Q: How can a nanobody grip a surface of helices and loops where a few hydrophobic side chains sit among many charged ones? The target is a mitochondrial glycoprotein from Mycenaceae, possibly one domain of it.

Target: MFASTTVRAISRTLRPLSARAIAAIRPTAARTFVSSARRFEATAVSQQLLEKLHQELNHEISTSETGTEGQPEFLTAFKQQGVWEINDVPGNDEVLLTRKFGNETIRVMFSVADLHDYEEDDMESQANEQGEEEEPPIELRVSVSITKTSAPGALSVDLYCAEGAFHTANITFYKSSKMSTELTMESDFARRTLYSGPPFETLDVTLQGNFEAFLQERGLDSSLAEFVAEYAQFKEQEEYVEWLDSVGKFVES

Starting nanobody: EVQLLESGGGEVQPGGSLRLSCAASGFTISDFYMHWYRQAPGKQREWVSTILSSSFKFYASSVKGRFTISRDNAKNTLYLQMSSLRAEDTAVYYCAKSVRWVFSDDLIDYWGQGTLVTVKP

Computed backbone of the complex, before any changes:
Amino acid sequence: MFASTTVRAISRTLRPLSARAIAAIRPTAARTFVSSARRFEATAVSQQLLEKLHQELNHEISTSETGTEGQPEFLTAFKQQGVWEINDVPGNDEVLLTRKFGNETIRVMFSVADLHDYEEDDMESQANEQGEEEEPPIELRVSVSITKTSAPGALSVDLYCAEGAFHTANITFYKSSKMSTELTMESDFARRTLYSGPPFETLDVTLQGNFEAFLQERGLDSSLAEFVAEYAQFKEQEEYVEWLDSVGKFVES
Amino acid sequence: EVQLLESGGGEVQPGGSLRLSCAASGFTISDFYMHWYRQAPGKQREWVSTILSSSFKFYASSVKGRFTISRDNAKNTLYLQMSSLRAEDTAVYYCAKSVRWVFSDDLIDYWGQGTLVTVKP
């Protein structure tokens, strides 16, 4: 897995001493209460940490060194389609995509937290046989909620996104649309007691195909699966840069 | 009300130096990402330099080694020290503020009015 990108870059800090840039400037030289000024003199360990954080920032930003190019082209193209509304709260792991399809409202949710999950046992076994480490597959859990204005209830679909496609894991029906869309602890607890539907893979093969065609008609297709994977990686990098900067500001002050 | 007021532009000979200032009001500059952009006549606006809230600094390749971004938190002022100026550095220079690491100039919260830098042979 590619935690290696972050860790290997950080470990290369050999040049010392930005101490002058951070050294306490005595000078408000106000004849005041000098104990506060000593807070600007970072410890040697804190200084090393700050330097490594900055080196990691430099590594992550290197692809944008030529300036701000605007949004990535995949995102611009996606927004130009005008089909899905993207709801992305900075600092949150989750992304919500919303669209209309006739009288239906379709909500698709995924999380960048899933980018750090992988099955190491399988990958290590394969790497040993071939002598090269393969990239682990990217898998994202995707939650879909479909509601209608004309009827109560919600169709809830659990998918996973892998290799540029969606794969259906489970389909559940909630008789109350609030049950599908509310994120309260009371709603979450109530959902756990409900019949969650049969395992999707045990359904008749034709029924499985019809459900998958139904989802594809609503835009849950390979094009969206590719977008979800690309957007998740894009958001992870953006959040990581923000995290590095926030930690650096804390260590520096 | 947020304001960004650039100053320090002017005419300079090739190889000369200028220091641009951007006086900020309505917010504390060290809490945000601060940027310099420039726009040459007839060209698109281009990114020049950024200072992050952690004081990490980075530069467009065309200015790296010649320009230095800095800030003075006590004066709430952003600076761009420009040296070894060239004719292609002739542009209107803009100060900018954002709350997030930016991949796009449409994520900039506020722009300054600009200050003209002219490098004449």

A: Burying charged groups costs them their water, so a binder generally has to supply polar partners as well as a fitting shape. Every structure and outcome here is computed rather than measured. Numbering is sequential along each chain, not by an antibody scheme.

Q: The first step is p.Ser53Gln, in the binder's CDR2. What happens?

A: The starting design has no reliable placement, so Ser53 has no known partners. The substitution is predicted to be harmful. The variant cannot be placed either, leaving no contacts to explain why.

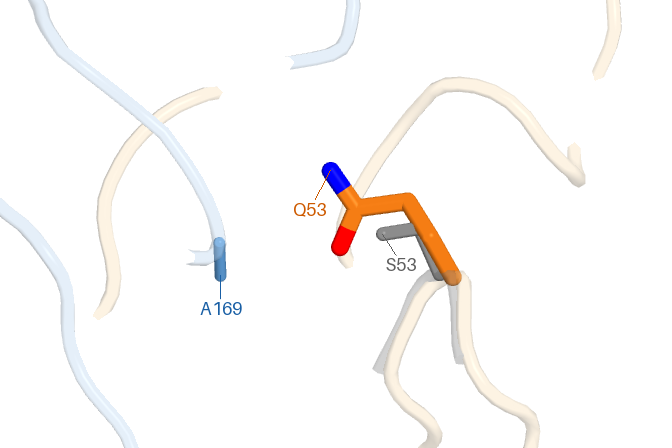
p.Ser53Gln near target Ala169, with the old binder overlaid on the new pose; old side chains are gray, new ones orange and target residues blue. These views use one predicted model apiece and draw its polar contacts as dashes; the text counts only contacts that most of the models share.

Q: What about p.Trp101Tyr in CDR3?

A: Trp101 likewise has no assignable contacts. The modelled interaction gets much stronger, and this becomes the parent sequence, the design that further substitutions build on. Tyr101 hydrogen-bonds to target Asp88, Lys235 and Glu239, and rests against Asp88, Pro90, Glu238 and Glu239. A ring tipped with a hydroxyl plausibly suits this charged patch.

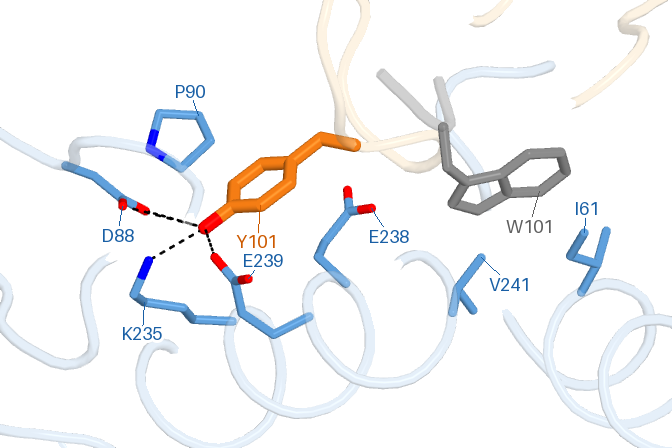
p.Trp101Tyr with target Asp88, Pro90, Lys235, Glu238 and Glu239.

Q: And p.Ile29Phe in CDR1 with p.Ser104Asn in CDR3?

A: Ile29 has no consistent partner, while Ser104 grazes target Gln71, Phe234 and Glu238. The pair is expected to hurt greatly. No dependable pose remains, and neither substitution can be singled out.

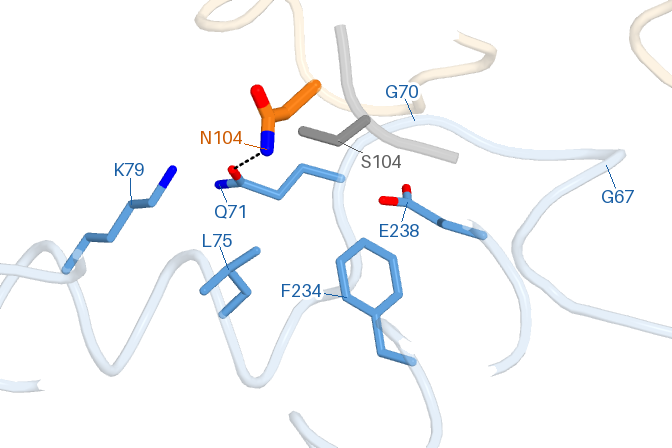
p.Ser104Asn with target Gln71, Leu75, Lys79, Phe234 and Glu238.

Q: How does p.Tyr33Thr in CDR1 fare alongside p.Tyr101Lys?

A: Tyr33 brushes target Val241, Glu242 and Asp245, and Tyr101 holds its hydrogen-bond network. This variant is predicted to bind far more weakly, with no trustworthy placement. Adding positive charge near acids apparently cannot make up for removing both rings.

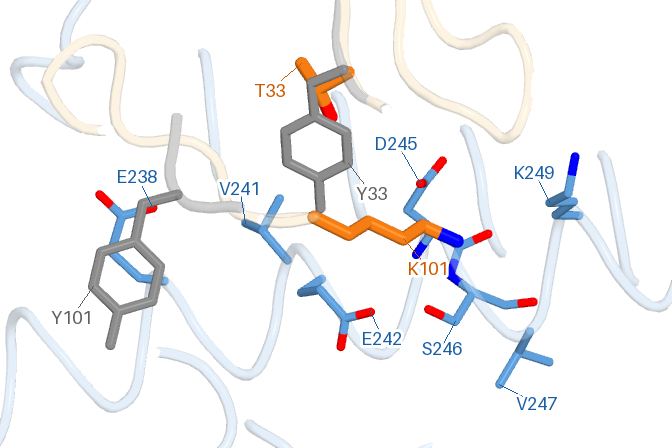
p.Tyr33Thr and p.Tyr101Lys overlaid on the earlier pose, with target Glu238, Val241, Glu242 and Asp245.

Q: What does p.Tyr101Asn do alone?

A: Tyr101 reaches target Asp88, Lys235 and Glu239. Replacing it is expected to reduce affinity. Asn101 only skims Glu238, and binder Phe103 loses its contact with target Ile61. Asparagine is polar, but probably too short to span the patch.

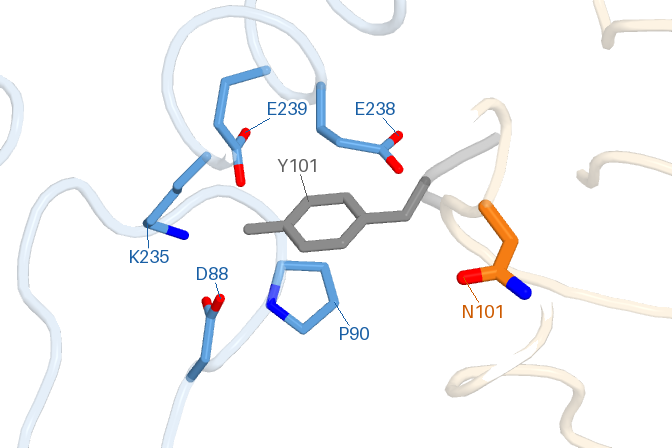
p.Tyr101Asn with target Asp88, Pro90, Lys235, Glu238 and Glu239.

Q: And p.Tyr101Phe?

A: This removes just the hydroxyl from the tyrosine bonded to those same partners. The modelled interaction gets much weaker, and the pose becomes uncertain. That suggests the hydroxyl helps anchor this parent sequence.

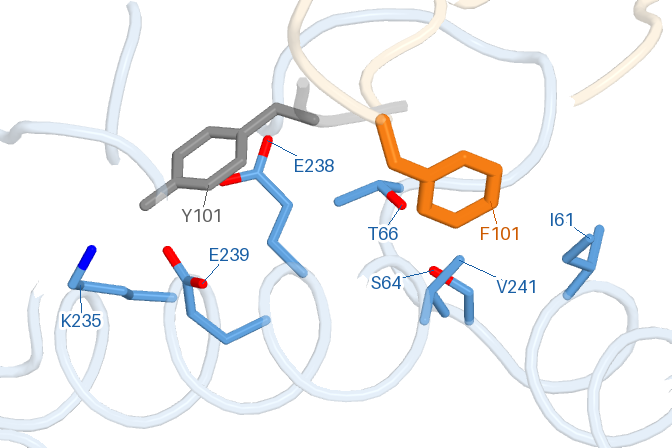
p.Tyr101Phe with target Ile61, Lys235, Glu238, Glu239 and Val241.

Q: What follows from p.Phe58Ile in CDR2 plus p.Tyr101Glu?

A: Phe58 lies against target Ile61 and Thr68, and Tyr101 against Asp88, Glu238 and Glu239. The combination is predicted to be very harmful, leaving no clear pose. Those acids may repel glutamate, although this step cannot separate the substitutions.

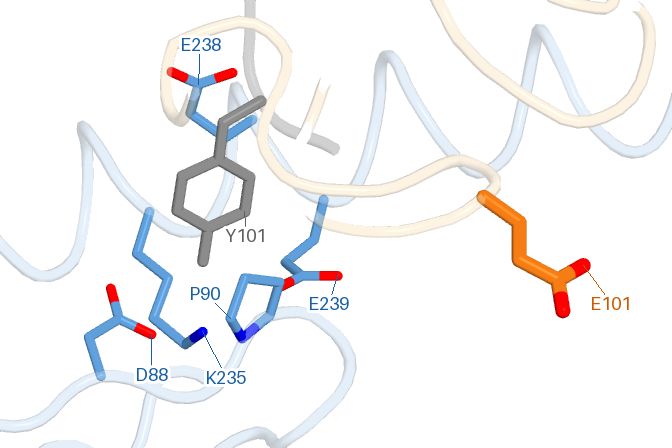
p.Tyr101Glu overlaid on the earlier pose, with target Asp88, Glu238 and Glu239.

Q: How about p.Ser30Ala in CDR1 with p.Ser54Pro in CDR2?

A: Ser30's backbone hydrogen-bonds to target Lys249. Ser54 bonds to His54 and Asp245 and also touches Gly248 and Lys249. Together the substitutions are expected to reduce affinity sharply, and the binder cannot be reliably positioned. Proline lacks both a hydroxyl and a backbone NH, a possible cause, though alanine may contribute.

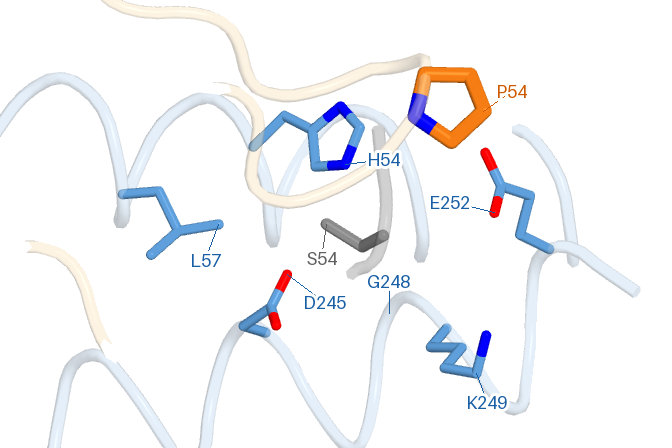
p.Ser54Pro overlaid on the earlier pose, with target His54, Asp245 and Lys249.

Q: What is the effect of p.Phe103Lys in CDR3?

A: Phe103 nestles among target Ile61, Ser64, Thr66, Phe234, Gln237, Glu238 and Val241, its backbone bonded to Glu238. The substitution is expected to hurt. Lys103 touches only Glu65, and the binder shifts. Its Arg100 gains a salt bridge to target Glu238, but its Tyr101 leaves Asp88 and its Trp47 leaves Thr68. Lysine is probably a poor replacement for a ring on this partly hydrophobic surface.

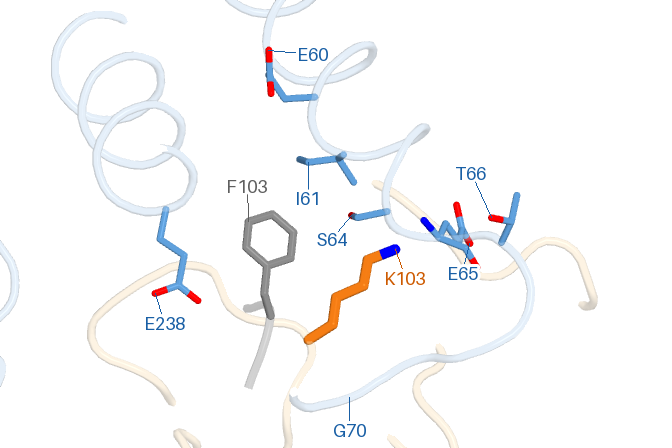
p.Phe103Lys with target Ile61, Ser64, Glu65, Thr66 and Glu238.

Q: And p.Ser53Leu?

A: In the parent sequence, Ser53 hydrogen-bonds to target Asp245 through both side chain and backbone, and touches Lys249. The variant is predicted to bind more tightly and becomes the parent sequence. Leu53 keeps the backbone bond and lies against Asp245 and Lys249.

The pose moves too. Binder Arg100 forms a salt bridge with target Glu238, binder Ser104 meets Gln71, and binder Tyr101 gains Val241 while giving up its bonds to Asp88 and Lys235. The benefit may come from this rearrangement as much as from leucine's own packing.

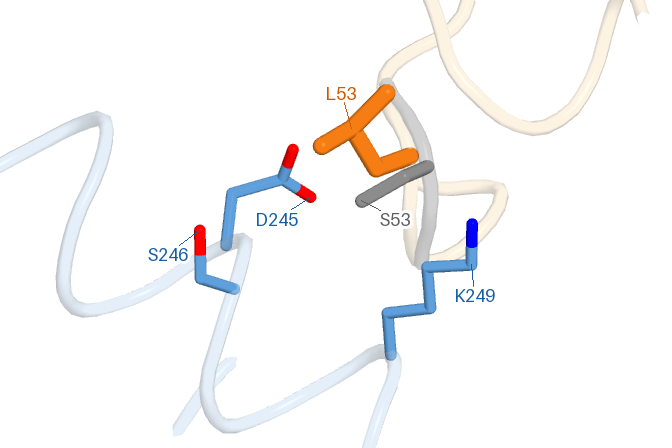
p.Ser53Leu with target Asp245, Ser246 and Lys249.

Q: What about p.Ile29Phe with p.Phe56Val in CDR2?

A: Ile29 still lacks a regular partner, whereas Phe56 covers target His54, Leu57, Asn58 and Ile61. The modelled interaction gets weaker. Phe29 finds no lasting contact, and Val56 reaches only His54 and Leu57. Binder Phe58 picks up target Asn58, but hydrogen bonds to target His54 and Glu242 disappear. Valine may be too small, though its effect is not isolated.

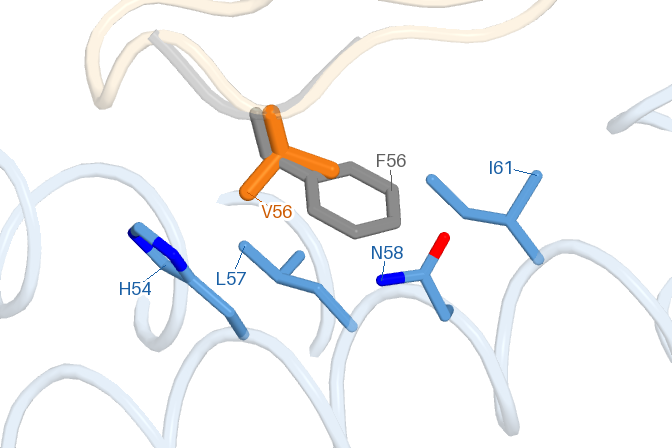
p.Phe56Val with target His54, Leu57, Asn58 and Ile61.

Q: What does p.Ser104Asn do by itself?

A: Ser104 sits against target Gln71. The substitution is predicted to be harmless but no help, so the parent sequence stays. Asn104 keeps the same contact, which may explain the similar result.

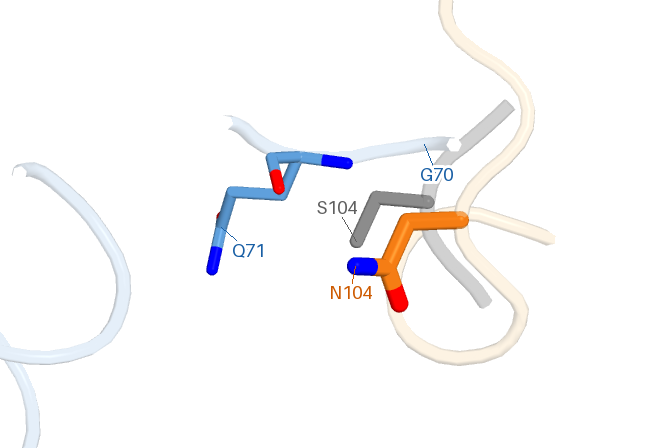
p.Ser104Asn with target Gly70 and Gln71.

Q: And p.Leu53Asn with p.Val102Leu in CDR3?

A: Leu53 contacts target Asp245 and Lys249, while Val102 just reaches Glu238. The pair is expected to hurt badly. With no credible pose, contacts cannot show which substitution is responsible.

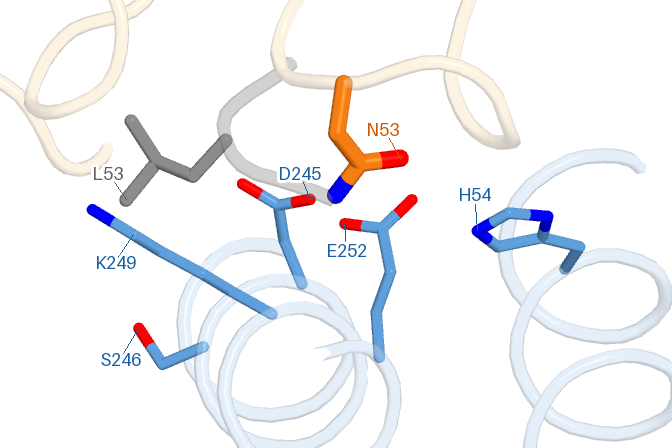
p.Leu53Asn overlaid on the earlier pose, with target Asp245, Ser246 and Lys249.

Q: How does p.Phe56Tyr compare with the parent sequence?

A: Phe56 spans target His54, Leu57, Asn58 and Ile61. Predicted binding is about unchanged, and the substitution is not kept. Tyr56 preserves those contacts and adds a hydrogen bond to Asn58, perhaps only repaying the cost of taking the hydroxyl from water.

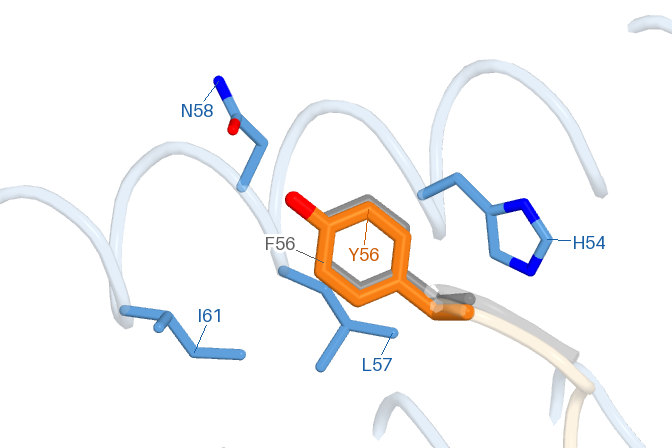
p.Phe56Tyr with target His54, Leu57, Asn58 and Ile61.

Q: What happens with p.Phe58Asp and p.Ser104Asn together?

A: Phe58 touches target Ile61, and Ser104 touches Gln71. The pair is expected to enhance affinity, and both enter the parent sequence. Asp58 still meets Ile61, while Asn104 now rests on Leu75 and hydrogen-bonds to Lys79. Binder Tyr33 gains target Glu242 and Asp245, and binder Trp47 gains Glu69, although CDR1 loses its links to target Lys249 and binder Ser54 loses a backbone bond to target His54. Since Asn104 alone is neutral, Asp58 seems necessary for the gain, either by itself or in cooperation.

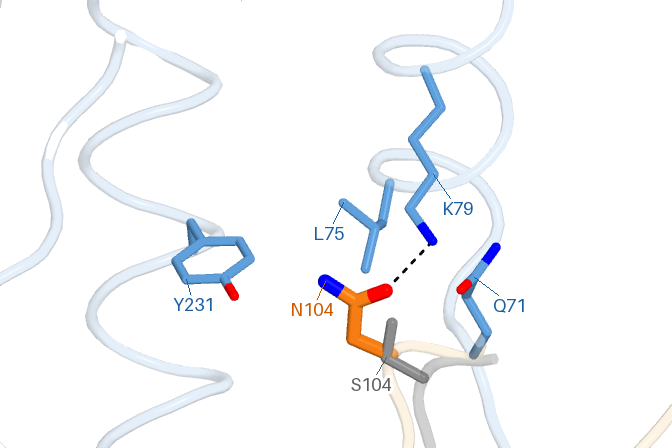
p.Ser104Asn with target Gln71, Leu75 and Lys79, the old binder overlaid on the new pose.

Q: Which design comes out best overall?

A: The one carrying p.Ser53Leu, p.Phe58Asp, p.Trp101Tyr and p.Ser104Asn. It has a confidently modelled interface and is predicted to bind far more tightly than the start.

Final nanobody: EVQLLESGGGEVQPGGSLRLSCAASGFTISDFYMHWYRQAPGKQREWVSTILLSSFKDYASSVKGRFTISRDNAKNTLYLQMSSLRAEDTAVYYCAKSVRYVFNDDLIDYWGQGTLVTVKP

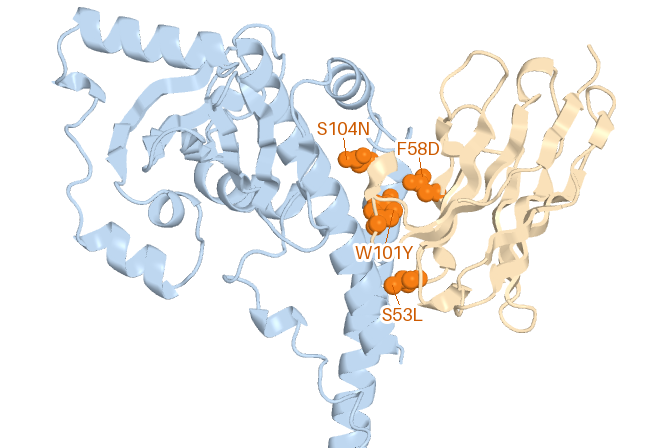
The whole final complex, with the target pale blue, the binder pale orange and side chains that differ from the start as orange spheres.

Q: So what does this target want from a binder?

A: The predictions favor aromatic rings on its helices: binder Phe103 against target Phe234 and Glu238, phenylalanine or tyrosine at binder position 56 over target Leu57 and Ile61, and binder Tyr101, which ends up against target Glu238, Val241 and Glu242.

Around these, they favor polar partners for the target's charges. Binder Tyr33, Ser54 and the Leu53 backbone bond to target Asp245, binder Arg100 pairs with target Glu239 and Glu242, and binder Asn104 and Asp106 engage target Lys79. Leucine is preferred at binder position 53, and Asp58 is favored in company with Asn104.

They disfavor glutamine at binder position 53, lysine at 103, and tryptophan, phenylalanine or asparagine at 101. Proline at 54, valine at 56, phenylalanine at 29 and a charge at 101 also look best avoided, though that evidence comes only from paired substitutions.